# Mutating a nanobody against a winged helix protein

The target is a winged helix DNA-binding domain-containing protein from Polynucleobacter.

Target sequence: MGNTYLRFFRLMSAINNPAFPTLDDTSRKILEVVSAEAYLSNRYLTVKQLIEMNALGSKANLHSRLLGLVESGYIKLVPQSDARYKDIIPTAKTKKYFDTLSKAIKKSLEA

Starting nanobody, numbered sequentially rather than by an antibody scheme: QVQLQESGGGLVQAGGSLRLSCAASGNIDDLGSVGWYRQAPGKEREFVAAINVFDRTRYADSVKGRFTISRDNAKNTVYLQMNSLKPEDTAVYYCASRDGRYWGQGTQVTVSS

Structure prediction before any mutation:
């Protein structure tokens, strides 16, 4: 049987799953935070709300990583009525990313 | 490039049901979030229901409990099941992406008293 987390880590390692996209730690945390809000709370975080999360990094770094996630197709930034405020909306690419992780967790439990 | 097309509208008596379909020519999941909006004559377009990529749904208060939005990714289609229809539900119904970039042409729903 062994350790479920170590089995999961090995399944998602670049050696065992080279097609799985590699995100830097900050980008992955951003994607987790915005996706969890959309999934668990059925709400979208705004760019302003995200970049003020000091625990994730500096405002400049978080904003730079958000733009990288837009370019990579993981999120869209959608203006509210007041264009100064933009919602962070996960895309189908983000769903596929977390579906792959979820399947690996499931597989790690089945041994 | 995504194109959206509604179908399933028509005339129905109050208390009746209709199911609207929104078929996409491209991958509907690329839109992030898809919704239904409606516009009655002389009124502003209003939100009805939305579904996000994680299948979480939102509804206008006026339709909660009566309408259900769903998605079938295999058919690249979003549905709006409308039950317990009322005359105030009469409108042209549009499906659209949340960013407002892609809109269908609309389908008429008429609920007679």
């Amino acid at each position: 049987m062994g350790n479920t987390y170590l089995r999961f880590f090995r399944l998602m390692s670049a050696i065992n799953n080279p097609a799985f996209p590699t995100l830097d730690d900050t980008s992955r945390k951003i994607l987790e935070v915005v996706s969890a809000e959309a999934y668990l709370s059925n709400r979208y975080l705004t760019v302003k709300q995200l970049i003020e999360m000091n625990a994730l990094g500096s405002k400049a770094n978080l904003h730079s990583r958000l733009l990288g996630l837009v370019e990579s197709g993981y999120i869209k930034l959608v203006p509210q009525s007041d264009a100064r405020y933009k919602d962070i909306i996960p895309t189908a690419k983000t769903k596929k990313y977390f579906d792959t992780l979820s399947k690996a967790i499931k597989k790690s439990l089945e041994a | 490039q995504v194109q959206l097309q509604e179908s399933g509208g028509g005339l129905v008596q109050a208390g009746g049901s209709l199911r609207l379909s929104c078929a996409a020519s491209g991958n509907i999941d690329d839109l992030g979030s898809v919704g239904w909006y409606r516009q009655a004559p002389g009124k502003e377009r209003e939100f009805v229901a939305a579904i996000n990529v994680f299948d979480r749904t939102r509804y206008a208060d006026s339709v909660k409990g009566r309408f259900t939005i769903s998605r079938d990714n295999a058919k690249n289609t979003v549905y709006l099941q409308m039950n317990s229809l009322k005359p105030e539900d009469t409108a042209v119904y549009y499906c659209a992406s949340r960013d407002g970039r892609y809109w269908g042409q609309g389908t008429q729903v008429t609920v007679s008293s």

Every structure and binding effect described here is predicted by computation, not measured.

1. What happens if D29, a CDR1 residue resting against target A92, is shortened by D29S? The calculation strongly disfavors the variant and finds no reliable placement for it on the target. The aspartate's charge or shape may matter, though its contact with an alanine hardly explains so large an effect.

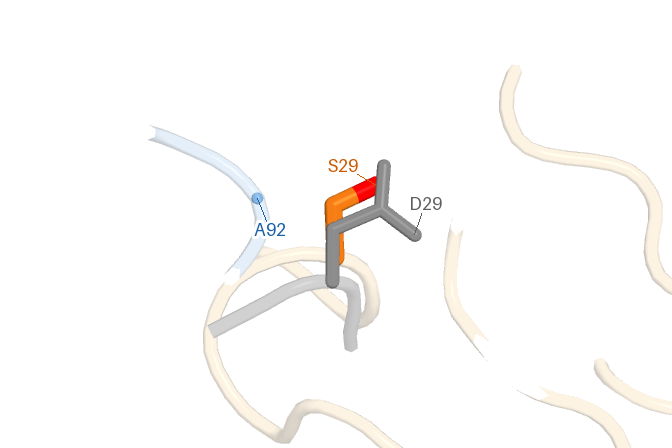
D29S laid onto the earlier pose beside target A92, with the old side chain gray, the new one orange and the target blue. Throughout, dashed lines are the polar contacts of just the one model drawn; the discussion ignores those that don't recur across predictions.

2. How does V34P fare, at a CDR1 position with no lasting contact with the target? It is favored, and replaces the starting design as the reference, the design to beat. The proline makes no lasting contact either. Its ring restricts the backbone, so it may help hold the loop in a useful shape.

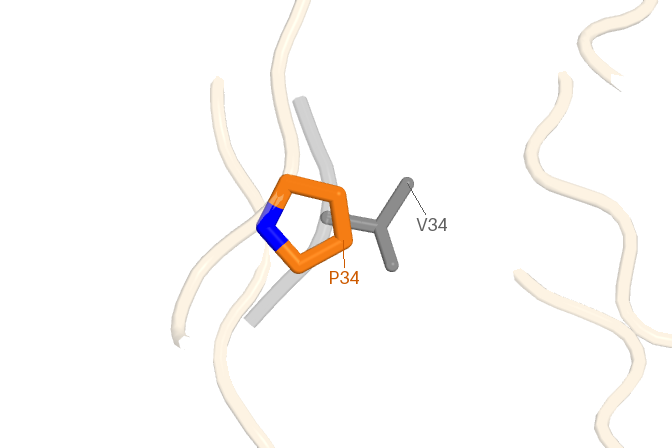
V34P, with no target residue near enough to draw.

3. Binder D29 now only grazes target K76 and A92, so what does D29Y do? The calculation comes down heavily against it, and no dependable pose emerges. A large aromatic ring and a small serine have both fared badly, which suggests that something particular to aspartate, perhaps its charge, is useful here.

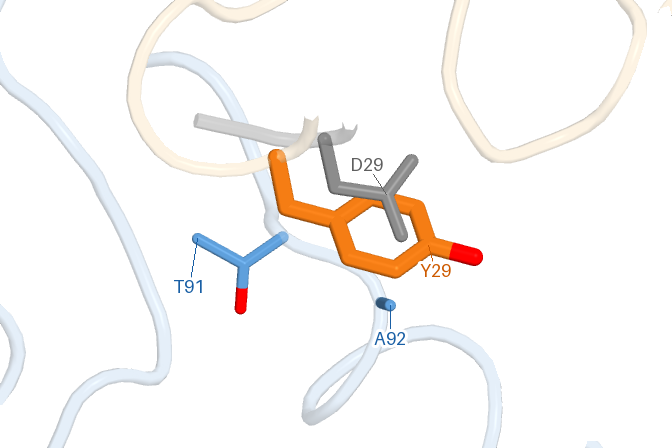
D29Y laid onto the earlier pose, with target T91 and A92.

4. What about R58L with R98N, when R58 in CDR2 brushes target N42, and R98 in CDR3 lies against target Y44 and forms a salt bridge with D87? The pair is strongly disfavored, and the binder cannot be placed with confidence. Losing the salt bridge could contribute, but the effects of the two mutations cannot be separated.

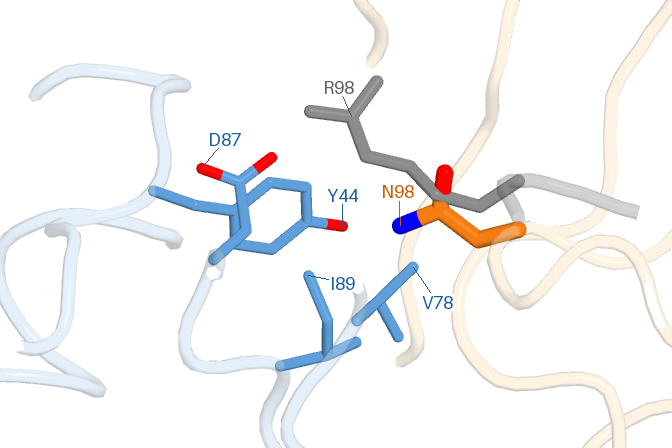
R98N with target Y44, V78, D87 and I89.

5. V53 in CDR2 sits against target P90 and T91; what comes of adding a carbon with V53I? The calculation is indifferent, so valine stays. Isoleucine meets target P90, A92 and K95. It keeps valine's branch next to the backbone and seems to exchange one set of contacts for a comparable one.

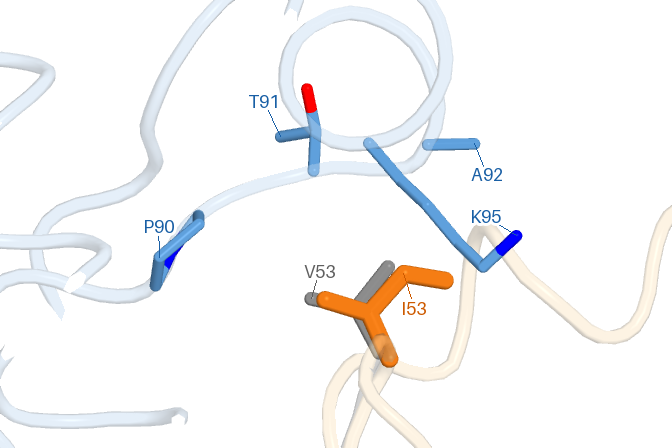
V53I with target P90, T91, A92 and K95.

6. Does L31Y matter, at a CDR1 position that has no consistent partner on the target? It comes out about level with the reference and is not kept. Tyrosine finds no partner either, while binder V53 shifts from target T91 to K95. The ring apparently adds nothing to the interface.

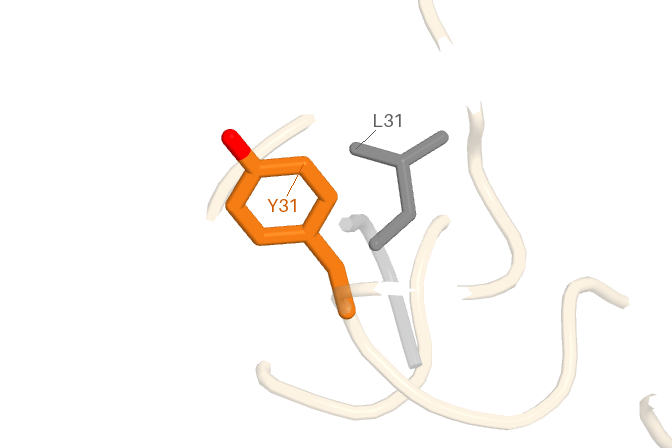
L31Y, with no target residue within drawing distance.

7. F54 in CDR2 nestles among target S35, A38, Y39, P90 and K95, so what follows from F54P? The variant is disfavored by a wide margin and has no trustworthy pose. Phenylalanine spans target segments far apart in sequence. Proline probably cannot fill that space, and it may also distort the loop.

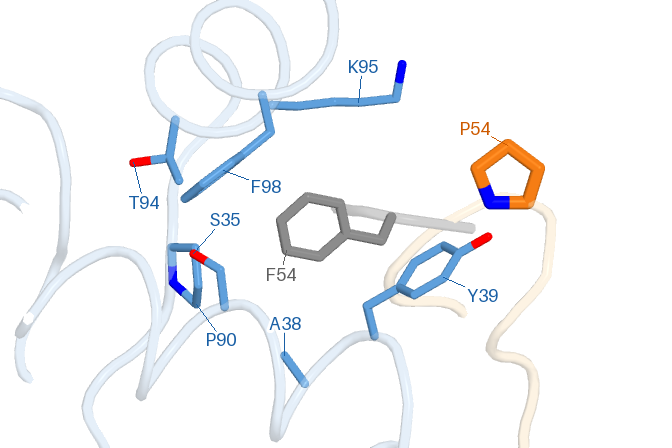
F54P laid onto the earlier pose, with target residues including S35, A38, Y39, P90 and K95.

8. What does G32A bring to CDR1, where the glycine just reaches target I89? The calculation favors it, and it becomes the reference. Alanine leans on target T91, while binder D29 gains a backbone-to-backbone hydrogen bond with target K93 and settles against K96 in a salt bridge. Binder N52 loses its hydrogen bond to target N42. Replacing a flexible glycine plausibly steadies CDR1 against the target helix.

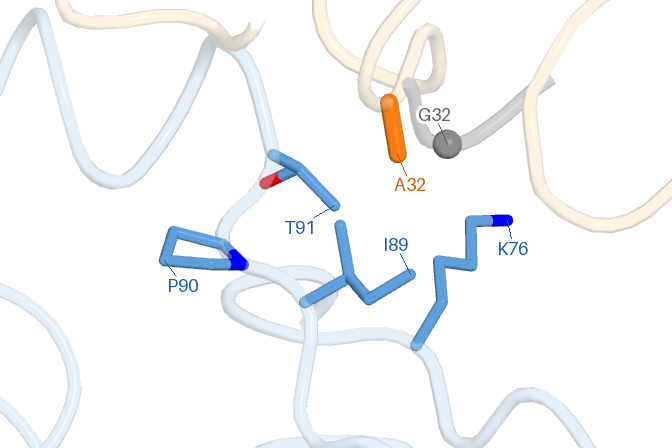
G32A with target K76, I89, P90 and T91.

9. With the backbone of binder L31 now hydrogen-bonded to that of target A92, how does L31M do? It is disfavored. The backbone bond survives, but the binder loses D30's salt bridge to target K76, A32's contact with T91 and S33's hydrogen bond to Y44. Since tyrosine is tolerated here in an earlier design, the cost may be an indirect effect on this particular loop arrangement.

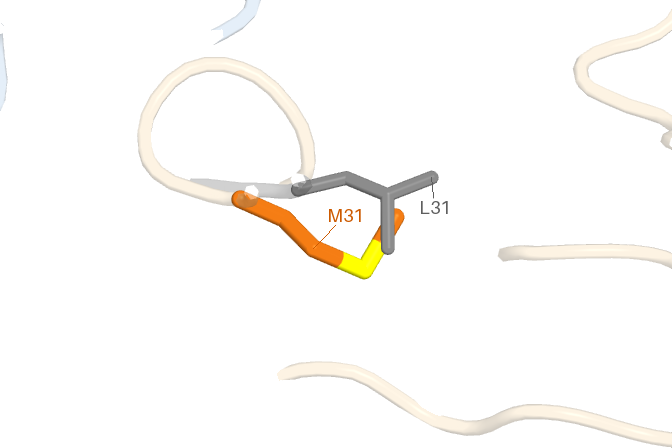
L31M, with no target residue close enough to show.

10. What if D29G and D99S come together, when D29 holds target K93 and K96, and D99 in CDR3 forms a salt bridge with target K76? The calculation strongly disfavors the combination. G29 has no stable contact, S99 only skims target V78 and P79, and binder L31 loses its backbone bond. New contacts from binder A32 to target I89 and from N52 to target N42 do not compensate. Removing acidic partners for the target's lysines is the likely cost, though neither mutation can be singled out.

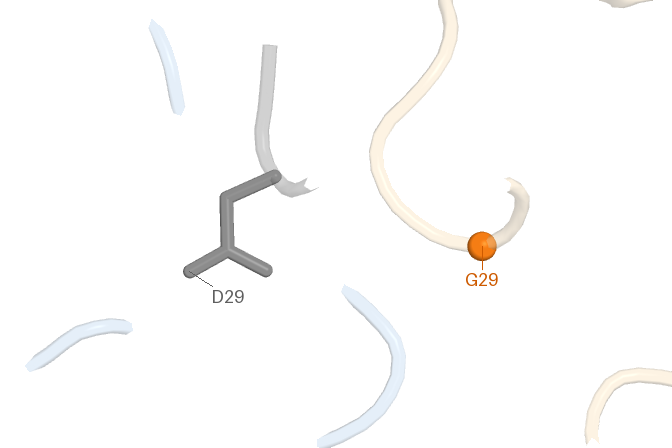
D29G, with the old binder laid onto the new pose and no target residue near enough to draw.

11. Binder R98 forms a salt bridge with target D87 and touches I89; what does reversing its charge with R98E do? The mutation is favored and carried forward. Glutamate hydrogen-bonds to target Y44 and lies against both Y44 and I89. That fit appears to outweigh the lost salt bridge, along with binder A32's lost contact with target T91 and R56's lost bond to the backbone of target L40.

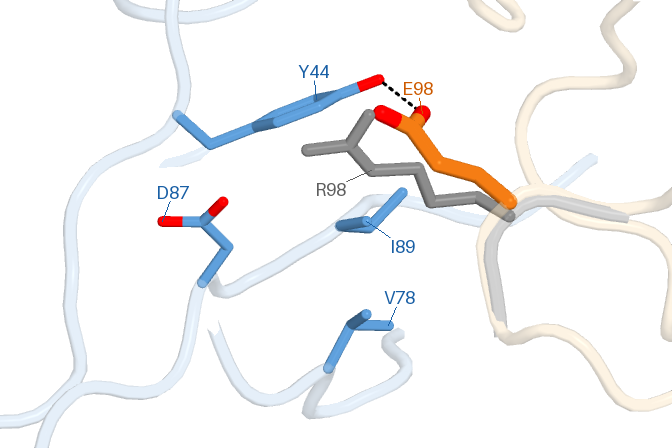
R98E with target Y44, V78, D87 and I89.

12. R101 in CDR3 puts a positive charge near that of target K76, so what is the effect of R101I? The calculation shows no real preference, and arginine remains. Isoleucine makes no persistent contact. Binder D30 trades its salt bridge with K76 for contact with target G73, and binder S33 loses its bond to Y44. These losses may cancel any relief from repulsion.

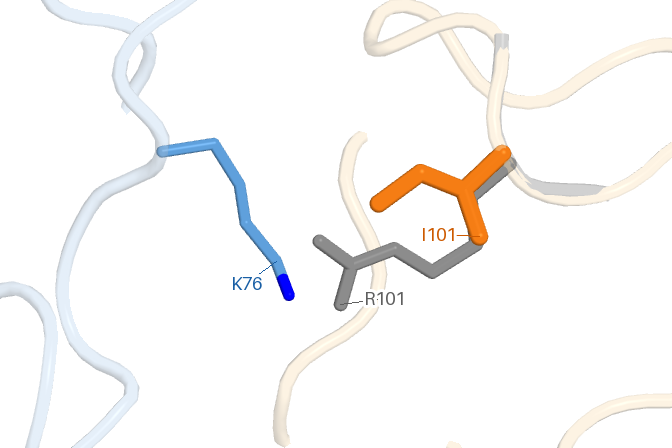
R101I with target K76.

13. How does V53L fare, with the valine now resting on target P90, T91 and K95? It is heavily disfavored. Leucine keeps T91 and K95 but loses P90, and in CDR1 the backbone bonds of D29 and L31 disappear, as does the salt bridge to target K96. Given isoleucine's earlier tolerance, the position of the branch probably matters more than size.

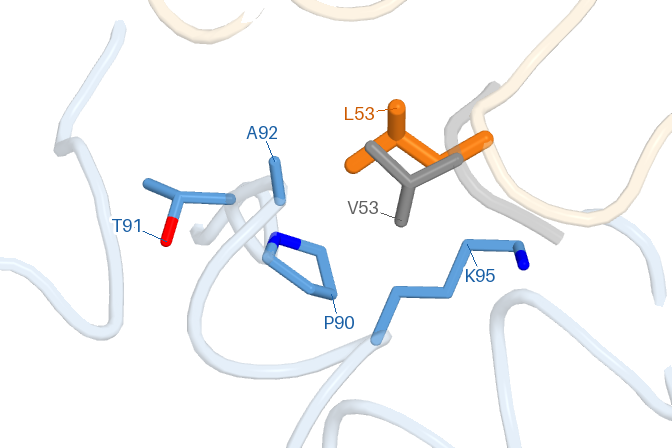
V53L with target P90, T91, A92 and K95.

14. What comes of S33G with T57P, when S33 in CDR1 hydrogen-bonds to target Y44 and the backbone of T57 in CDR2 bonds to target N42? The calculation favors the pair, and both enter the reference. Glycine gives up the Y44 bond, while proline keeps the backbone bond. Binder D29, N52 and V53 gain contacts with target K93, Y44 and A92, respectively. Extra room at 33 or a stiffer CDR2 may allow closer seating, but the credit cannot be divided.

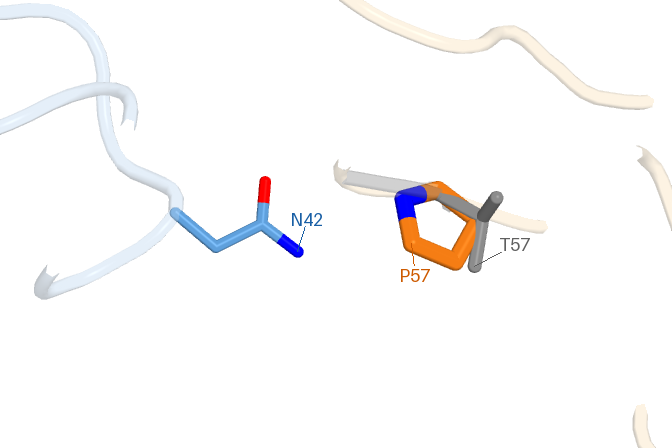
T57P with target N42.

15. Binder E98 bonds to target Y44 and lies along Y44 and I89; what changes with the shorter E98D? This variant is disfavored. Aspartate retains the hydrogen bond and the I89 contact but no longer nestles against Y44. The charge is the same, so glutamate's extra methylene likely supplies useful reach and surface.

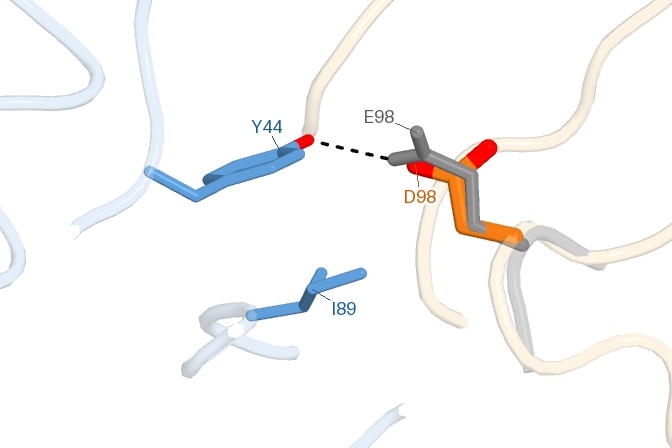
E98D with target Y44 and I89.

16. Binder R58 makes only glancing contact with target N42 and Y44, so what does R58F do? The calculation strongly disfavors it. The ring sits against both residues, yet binder D29 loses its backbone bond to target K93 and its close contacts with K93 and K96. A local gain in CDR2 seems to come at the expense of CDR1.

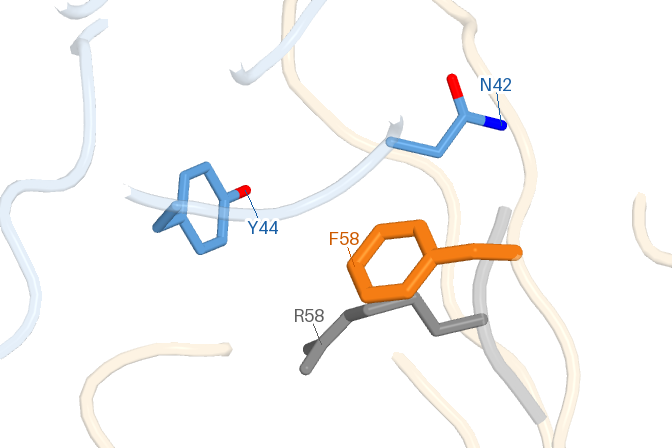
R58F with target N42 and Y44.

17. What about A32G, now that the binder's alanine only brushes target K76, I89 and P90? The reversal is disfavored by a large margin. Glycine has no regular contact, and binder D29 again loses its backbone bond and its snug fit against target K93 and K96. This supports the idea that alanine serves mainly to shape the loop.

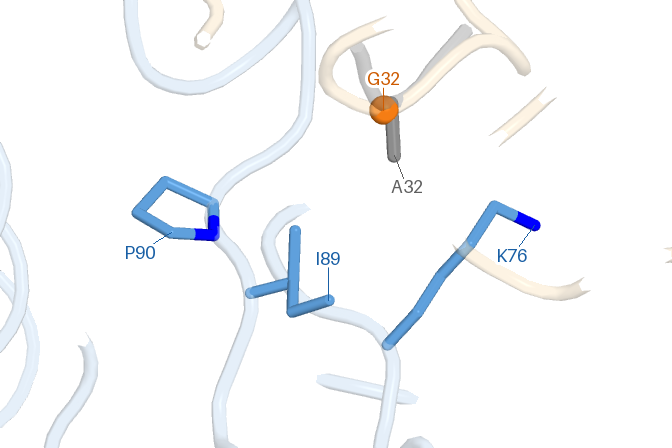
A32G with target K76, I89 and P90.

18. How does R58Y do, putting a hydroxyl-bearing ring where arginine grazes target N42 and Y44? It too is strongly disfavored. Tyrosine rests against Y44, and binder D29 suffers the same losses as with phenylalanine. Every variant with an uncharged replacement here fares badly, including the double mutant with leucine, so arginine's charge or flexibility may help preserve the pose.

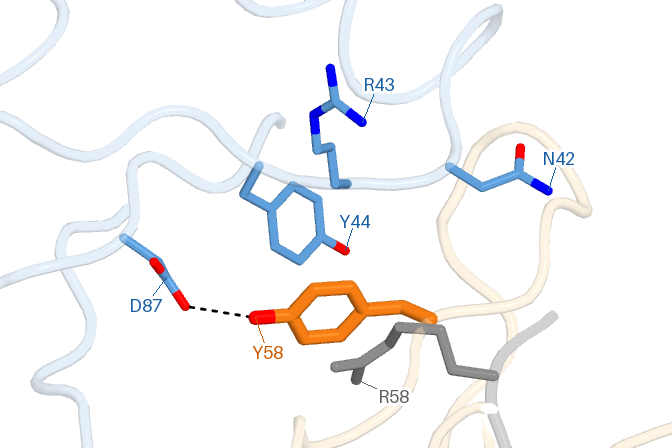
R58Y with target N42, R43, Y44 and D87.

19. What does A32K do, placing a long, charged side chain where alanine lightly touches target K76, I89 and P90? The calculation weighs heavily against it. Lysine reaches target Y44 and I89 and forms a salt bridge with D87. Binder D30 gains contact with target K76, but D29 shifts from K93 and K96 toward A92. The new salt bridge may pull CDR1 out of its preferred position.

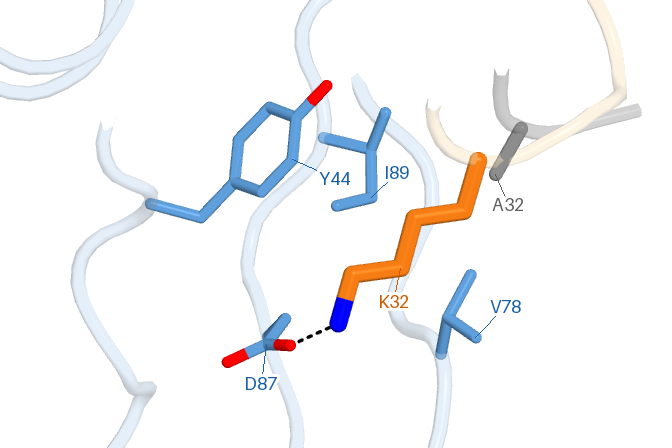
A32K, with the old binder laid onto the new pose, beside target Y44, V78, D87 and I89.

The best design is variant 14, which carries G32A, S33G, V34P, T57P and R98E. The calculation strongly favors it over the start and models its interface with confidence.

Final sequence: QVQLQESGGGLVQAGGSLRLSCAASGNIDDLAGPGWYRQAPGKEREFVAAINVFDRPRYADSVKGRFTISRDNAKNTVYLQMNSLKPEDTAVYYCASEDGRYWGQGTQVTVSS

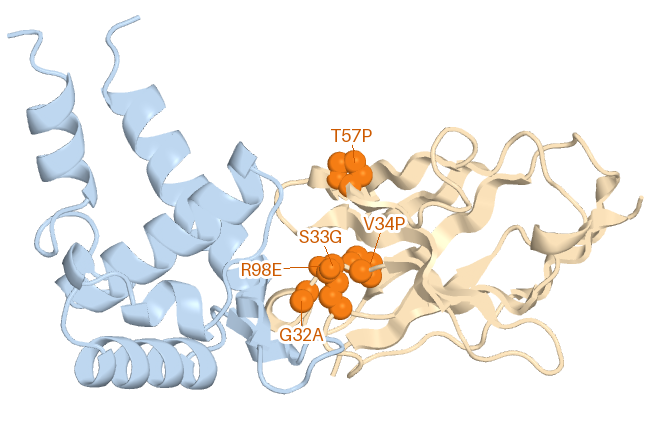
The final complex, with the target pale blue, the binder pale orange and side chains that differ from the start as orange spheres.

What, then, does this target want from a binder? In CDR2, the predictions favor an aromatic F54 among target S35, A38, Y39, P90, K95 and F98, with valine or isoleucine beside it at 53. Binder N52 and R56 hydrogen-bond to the target backbone at A38 and Y39, and the backbone of P57 bonds to target N42.

They also favor acidic side chains facing the target's lysines: binder D29 at K96, and D30 and D99 at K76. Glutamate at binder position 98 suits target Y44 and I89 better than arginine or aspartate. CDR1 does best with the backbones of D29 and L31 bonded to target K93 and A92, with alanine at 32 and proline at 34, while G33 and P57 are favored as a pair.

The predictions argue against replacing binder D29 or R58, and against methionine at 31, glycine or lysine at 32, leucine at 53 and proline at 54. In these models, a new local contact does not pay when it costs D29 its hold on the target helix.